The target is a 4Fe-4S Mo/W bis-MGD-type domain-containing protein from the Terrabacteria group.

Target sequence: MSSNERKVTCLVCPRGCIMTVTSDLKVSGNFCARGIPYALQEVKEPKRNLTYVVKVAGKETPLPVRTDEMIAKHLIPEVVKILRQTVVQAPVAFNAVIIENVLGTGVNIISSAELK

Starting antibody Fv, numbered sequentially along each chain: VH: QVQLVQSGAEVKKPGASVKVSCKASGYTFSDLPAHWVRQAPGQGLEWMGRIIPLLDETKYAPRLQDRVTMTRDTSTSTVYMELSSLRSEDTAVYYCARHGVIGRLYWGQGTTVTVSS VL: DVVMTQSPLSLPVTLGQPASISCKSSQSLVSSNGKTLLNWFQQRPGQSPRRLIYEASKRVSGVPDRFSGSGSGTDFTLKISRVEAEDVGVYYCMQELQFPHTFGQGTRLEIK

All structures and changes in binding described here are computed predictions, not measurements.

## Variant 1: H:p.Leu54Tyr

Binder residues carry H: or L: for the heavy or light chain, and target residues have no prefix. Here tyrosine replaces H:Leu54 in CDR-H2, which rests against the target's helical Glu78 and Ile82 and its loop residue Leu103.

The calculation strongly disfavors this variant, so the starting design remains the running best. No reliable binding geometry emerges, but the rigid phenol ring may be too bulky for this site.

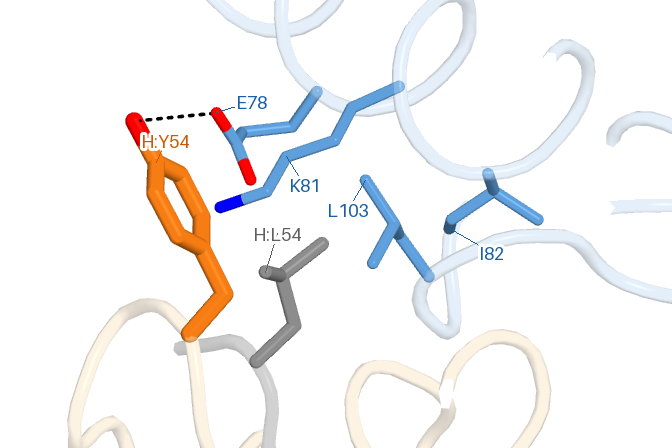
H:p.Leu54Tyr is shown with the old side chain in gray, the new one in orange, and target Glu78, Lys81, Ile82 and Leu103 in blue. Only one of the repeated predictions is pictured each time, with dashes for its possible hydrogen bonds; the description keeps to bonds found in a majority of the models.

## Variant 2: H:p.Leu54Phe

The same leucine, lying against Glu78, Ile82 and Leu103, becomes phenylalanine, which has tyrosine's ring without the hydroxyl.

Predicted affinity decreases relative to the start, and leucine stays. The placement of the antibody is again uncertain. Since a ring without a hydroxyl also loses, its shape is a likely part of the problem.

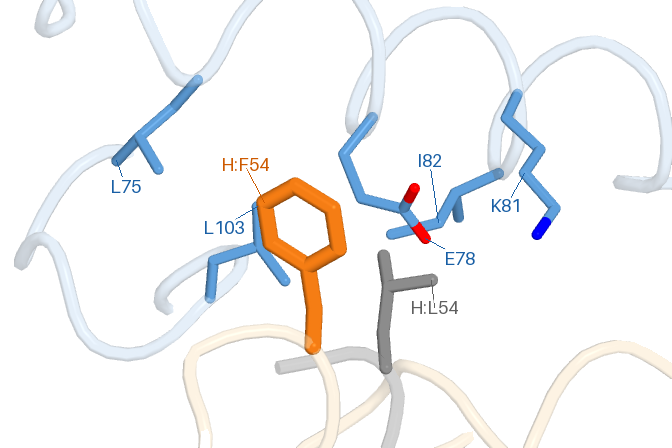
H:p.Leu54Phe appears beside target Leu75, Glu78, Lys81, Ile82 and Leu103.

## Variant 3: L:p.Lys58Asn

L:Lys58 in CDR-L2 only grazes Val97 and Asn108. Asparagine shortens the side chain and removes its positive charge.

This variant is far inferior by the score and is dropped. The model cannot place it with confidence, and the faint original contacts do not explain so large a loss.

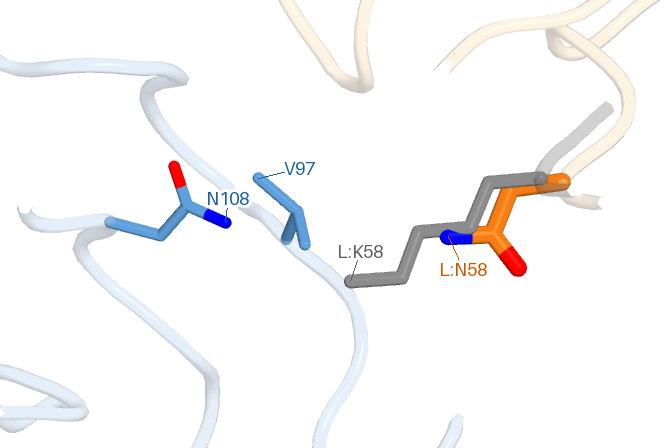
L:p.Lys58Asn is overlaid on the earlier design's pose, with target Val97 and Asn108.

## Variant 4: H:p.His99Glu

In CDR-H3, H:His99 makes marginal contact with Glu100. The substitution exchanges its imidazole ring for a carboxylate.

The change is predicted to impair binding severely, so histidine is retained. There is no dependable pose to inspect. Repulsion from Glu100 could contribute, as could the loss of histidine's particular fit.

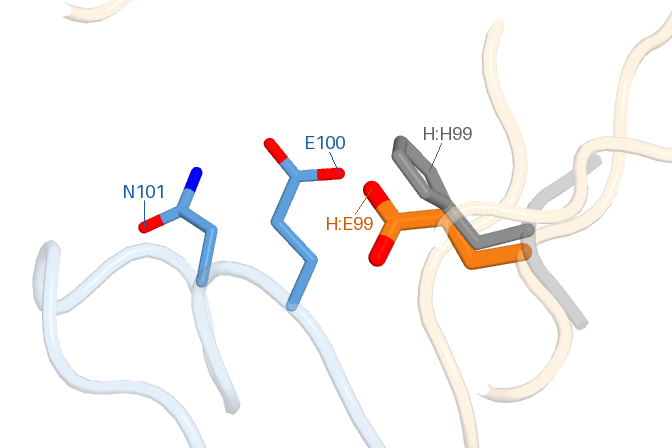
H:p.His99Glu is drawn with target Glu100 and Asn101.

## Variant 5: H:p.Leu54Trp

Tryptophan, with its two fused rings, takes the place of H:Leu54 against Glu78, Ile82 and Leu103.

Predicted affinity decreases sharply, leaving the running best unchanged. The binding geometry is once more unresolved. All three aromatic residues lose here, which suggests that broad, rigid side chains sit poorly against this helix.

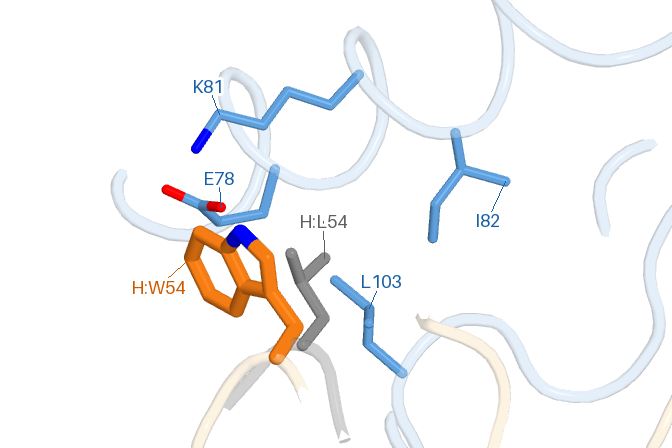
H:p.Leu54Trp is overlaid on the earlier design's pose, near target Glu78, Lys81, Ile82 and Leu103.

## Variant 6: H:p.Leu54Lys

H:Leu54 now becomes lysine, presenting a flexible, positively charged side chain where leucine meets Glu78, Ile82 and Leu103.

The calculation favors this variant, and it becomes the running best. H:Lys54 no longer packs against Ile82, but it keeps Glu78 and Leu103 and forms a salt bridge with Glu78. Its slender hydrocarbon stem probably does part of leucine's job, while the terminal amine adds a charge pair.

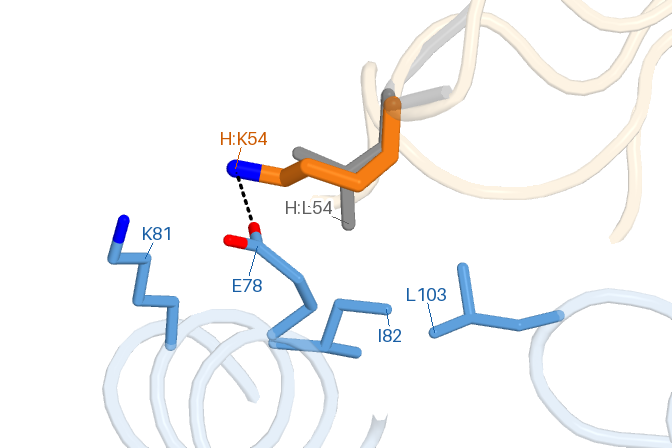
H:p.Leu54Lys is shown among target Glu78, Lys81, Ile82 and Leu103.

## Variant 7: H:p.His99Arg

With H:Lys54 in place, arginine replaces H:His99, the residue that lightly touches Glu100.

By the score, the result is inferior to the running best, and it is set aside. H:Arg99 does form a salt bridge with Glu100, but H:Leu55 loses its packing against Leu103. Accommodating the longer side chain may cost more than the charge pair returns. Both charges lose at this position, so fit seems to matter beyond charge alone.

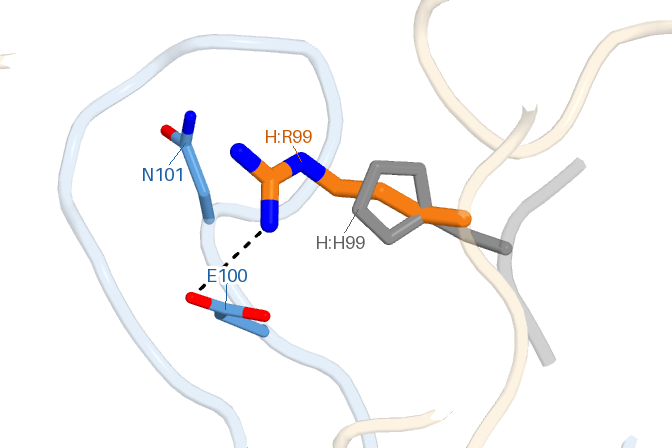
H:p.His99Arg appears with target Glu100 and Asn101.

## Variant 8: H:p.Phe29Asn

H:Phe29 in CDR-H1 brushes Gln85 and Thr86, where a target helix gives way to a loop. It becomes the smaller, polar asparagine.

Predicted affinity increases, and the substitution joins H:Lys54 in the running best. H:Asn29 hydrogen-bonds to Thr86, and elsewhere H:Ile102 gains packing against Ile98. An amide plausibly suits this polar patch better than a phenyl ring does.

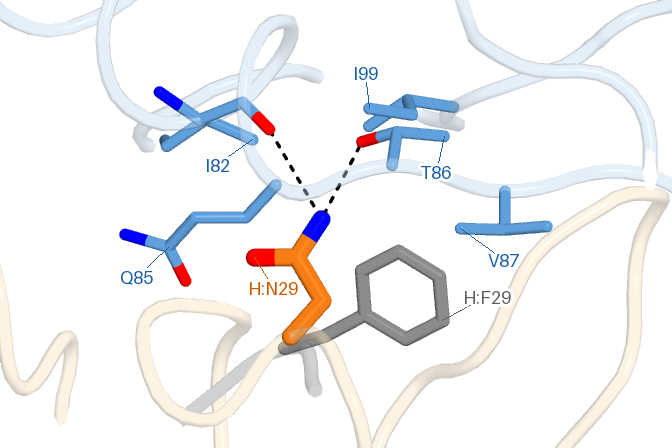
H:p.Phe29Asn is drawn with target Ile82, Gln85, Thr86, Val87 and Ile99.

## Variant 9: H:p.Ser30Asn

The neighboring H:Ser30 has no consistent contact with the target. It too is changed to asparagine.

The score is essentially unchanged, so serine stays. H:Asn30 just reaches Gln85, apparently too lightly to matter.

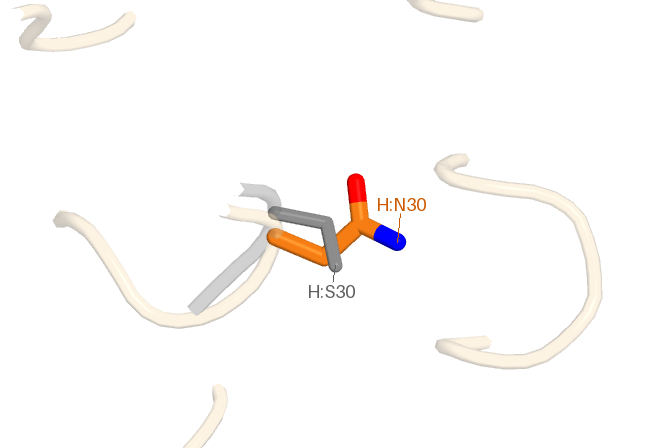
H:p.Ser30Asn is shown with no target residue close enough to draw.

## Variant 10: H:p.Gly103Pro

H:Gly103 in CDR-H3 skims Val97 and Glu100. Proline adds a small ring and restricts the backbone.

The calculation has no clear preference, and the running best keeps glycine. H:Pro103 packs against both target residues, but packing is lost between L:Lys35 and Asn108 and between L:Lys58 and Val97. The gains and losses may cancel.

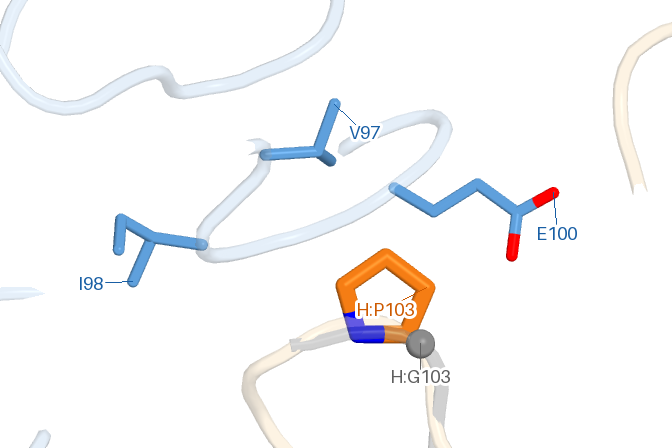
H:p.Gly103Pro appears beside target Val97, Ile98 and Glu100.

## Variant 11: H:p.Gly100Arg

Another CDR-H3 glycine, H:Gly100, has only a glancing contact with Ile98. Arginine gives it a long, charged side chain.

This variant is heavily disfavored by the calculation and goes no further. H:Arg100 finds no steady partner, while H:Ile102, L:Lys35 and L:Lys58 lose their packing against Ile98, Asn108 and Val97, respectively. A side chain here probably disturbs the loop's shape or seating.

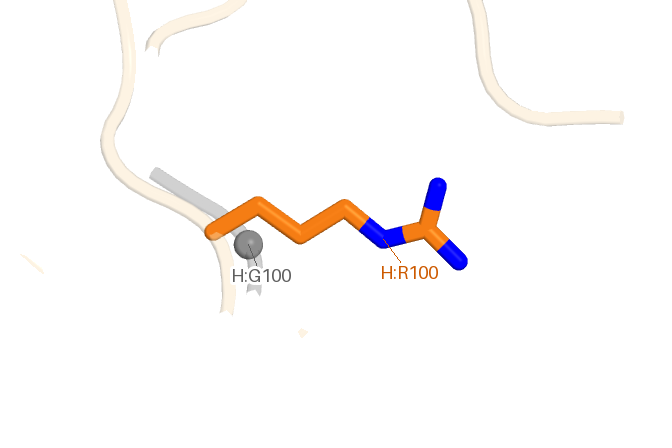
H:p.Gly100Arg is shown without target residues, as none lies near enough.

## Variant 12: H:p.Glu57Phe

H:Glu57 in CDR-H2 makes no lasting target contact. Phenylalanine replaces its acidic group with a hydrophobic ring.

A large decrease in predicted affinity follows, and glutamate is kept. H:Phe57 also fails to engage the target, the antibody shifts position, and L:Lys58 loses its packing against Val97. The effect appears indirect, and the contacts do not reveal its cause.

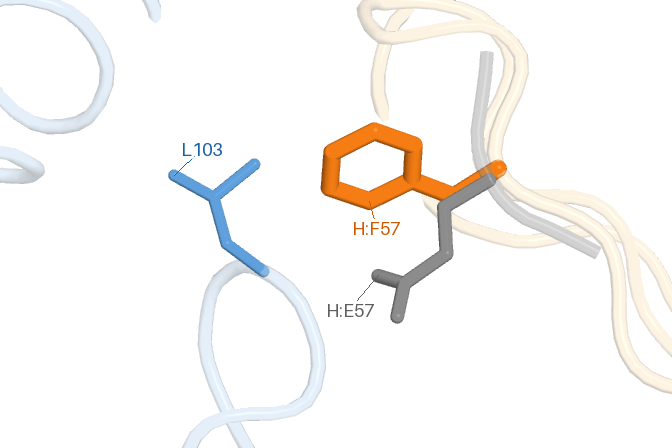
H:p.Glu57Phe is drawn with target Leu103.

## Variant 13: H:p.Ile102Val

H:Ile102 in CDR-H3 lies against Ile98, and their backbones share a hydrogen bond. Valine shortens the side chain by one carbon.

The variant is about level with the running best by the score, so isoleucine remains. H:Val102 preserves both interactions, suggesting that the missing carbon contributes little.

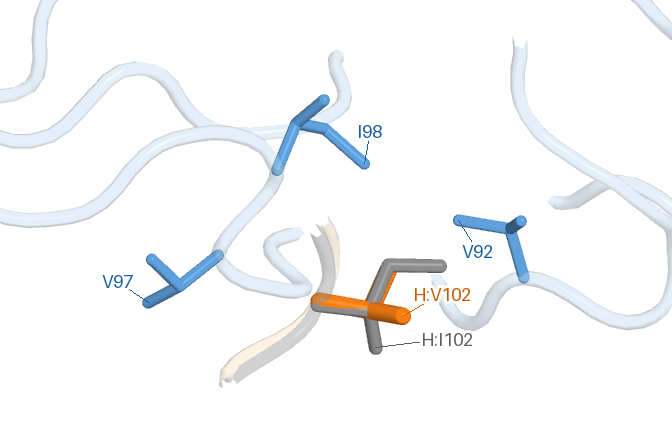
H:p.Ile102Val appears with target Val92, Val97 and Ile98.

## Variant 14: H:p.Gly100Ser

H:Gly100, at the edge of contact with Ile98, now receives serine's small polar side chain.

The substitution is predicted to impair binding greatly and is not kept. H:Ser100 still grazes Ile98, and H:Gly103 gains a backbone hydrogen bond with Val97, but the same three packing contacts vanish as with arginine. Such similar results from small and large residues suggest that the loop needs glycine's tiny size or backbone freedom.

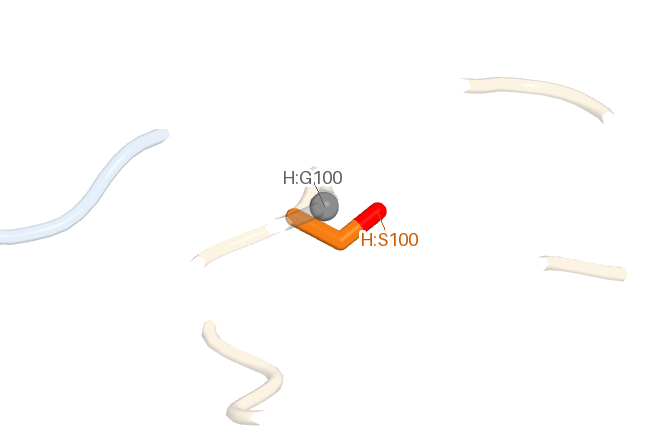
H:p.Gly100Ser is shown with no target residue within drawing range.

## Variant 15: H:p.Ile102Leu

Leucine replaces H:Ile102, which holds Ile98 through packing and a backbone hydrogen bond. The size is the same, but the branch moves one carbon outward.

This variant is superior by the score and becomes the running best. H:Leu102 keeps both Ile98 interactions and adds packing against Val92 and a backbone hydrogen bond with Val97, although L:Lys35 loses its packing against Asn108. Isoleucine and valine both branch next to the backbone, so leucine's shape may let the main chains approach while its tip reaches Val92.

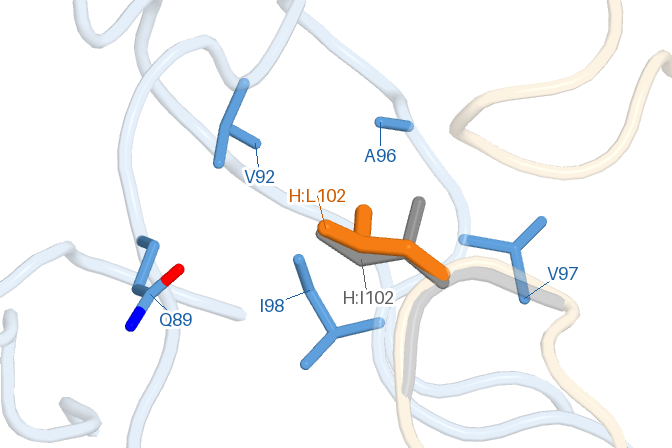
H:p.Ile102Leu is drawn with target Gln89, Val92, Ala96, Val97 and Ile98.

## The final design

The overall best carries H:p.Phe29Asn/H:p.Leu54Lys/H:p.Ile102Leu. It is far superior to the start by the score, and its interface is predicted with confidence.

Final sequence: VH: QVQLVQSGAEVKKPGASVKVSCKASGYTNSDLPAHWVRQAPGQGLEWMGRIIPKLDETKYAPRLQDRVTMTRDTSTSTVYMELSSLRSEDTAVYYCARHGVLGRLYWGQGTTVTVSS VL: DVVMTQSPLSLPVTLGQPASISCKSSQSLVSSNGKTLLNWFQQRPGQSPRRLIYEASKRVSGVPDRFSGSGSGTDFTLKISRVEAEDVGVYYCMQELQFPHTFGQGTRLEIK

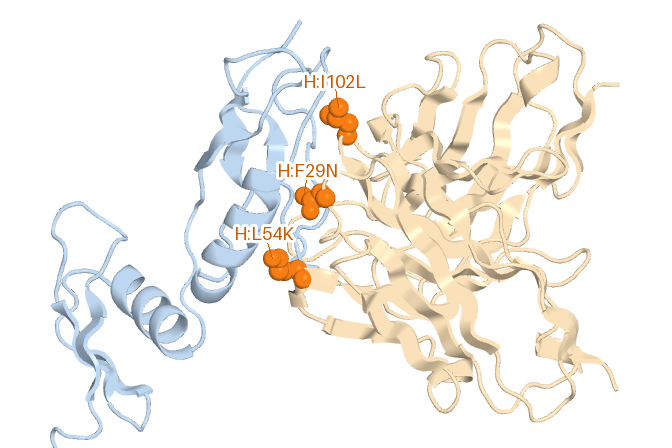
The final complex has the target in pale blue, the binder in pale orange, and the side chains that differ from the start as orange spheres.

## What this target wants from a binder

The predictions favor a hydrophobic CDR-H3 that also pairs with the target backbone. H:Val101 covers Val88 and Ile98, while H:Leu102 contacts Val92 and Ile98 and hydrogen-bonds to the main chain at Val97 and Ile98. In CDR-H2, aliphatic H:Ile52 and H:Leu55 meet Leu103, and a flexible cation at H:54 pairs with Glu78 despite the nearby Lys81. CDR-H1 offers small polar groups: H:Asn29 bonds to Thr86 and the Ile82 backbone, and H:Asp31 to Gln85.

The light chain supplies modelled salt bridges from L:Lys35 to Asp68 and from L:Arg51 to Glu100. L:Tyr54 lies against Val97 and Glu100, L:Asn33 and L:Lys35 bond to the Gly106 backbone, and L:Glu55 bonds to Asn108. No variant tests these positions.

The calculation disfavors aromatics at H:54, glutamate or arginine at H:99, even a small side chain at H:100, phenylalanine at H:57 and asparagine at L:58. Several of these sites hardly touch the target, so a sparse contact does not make a residue safe to replace, and any new interaction must be weighed against the packing it disturbs elsewhere.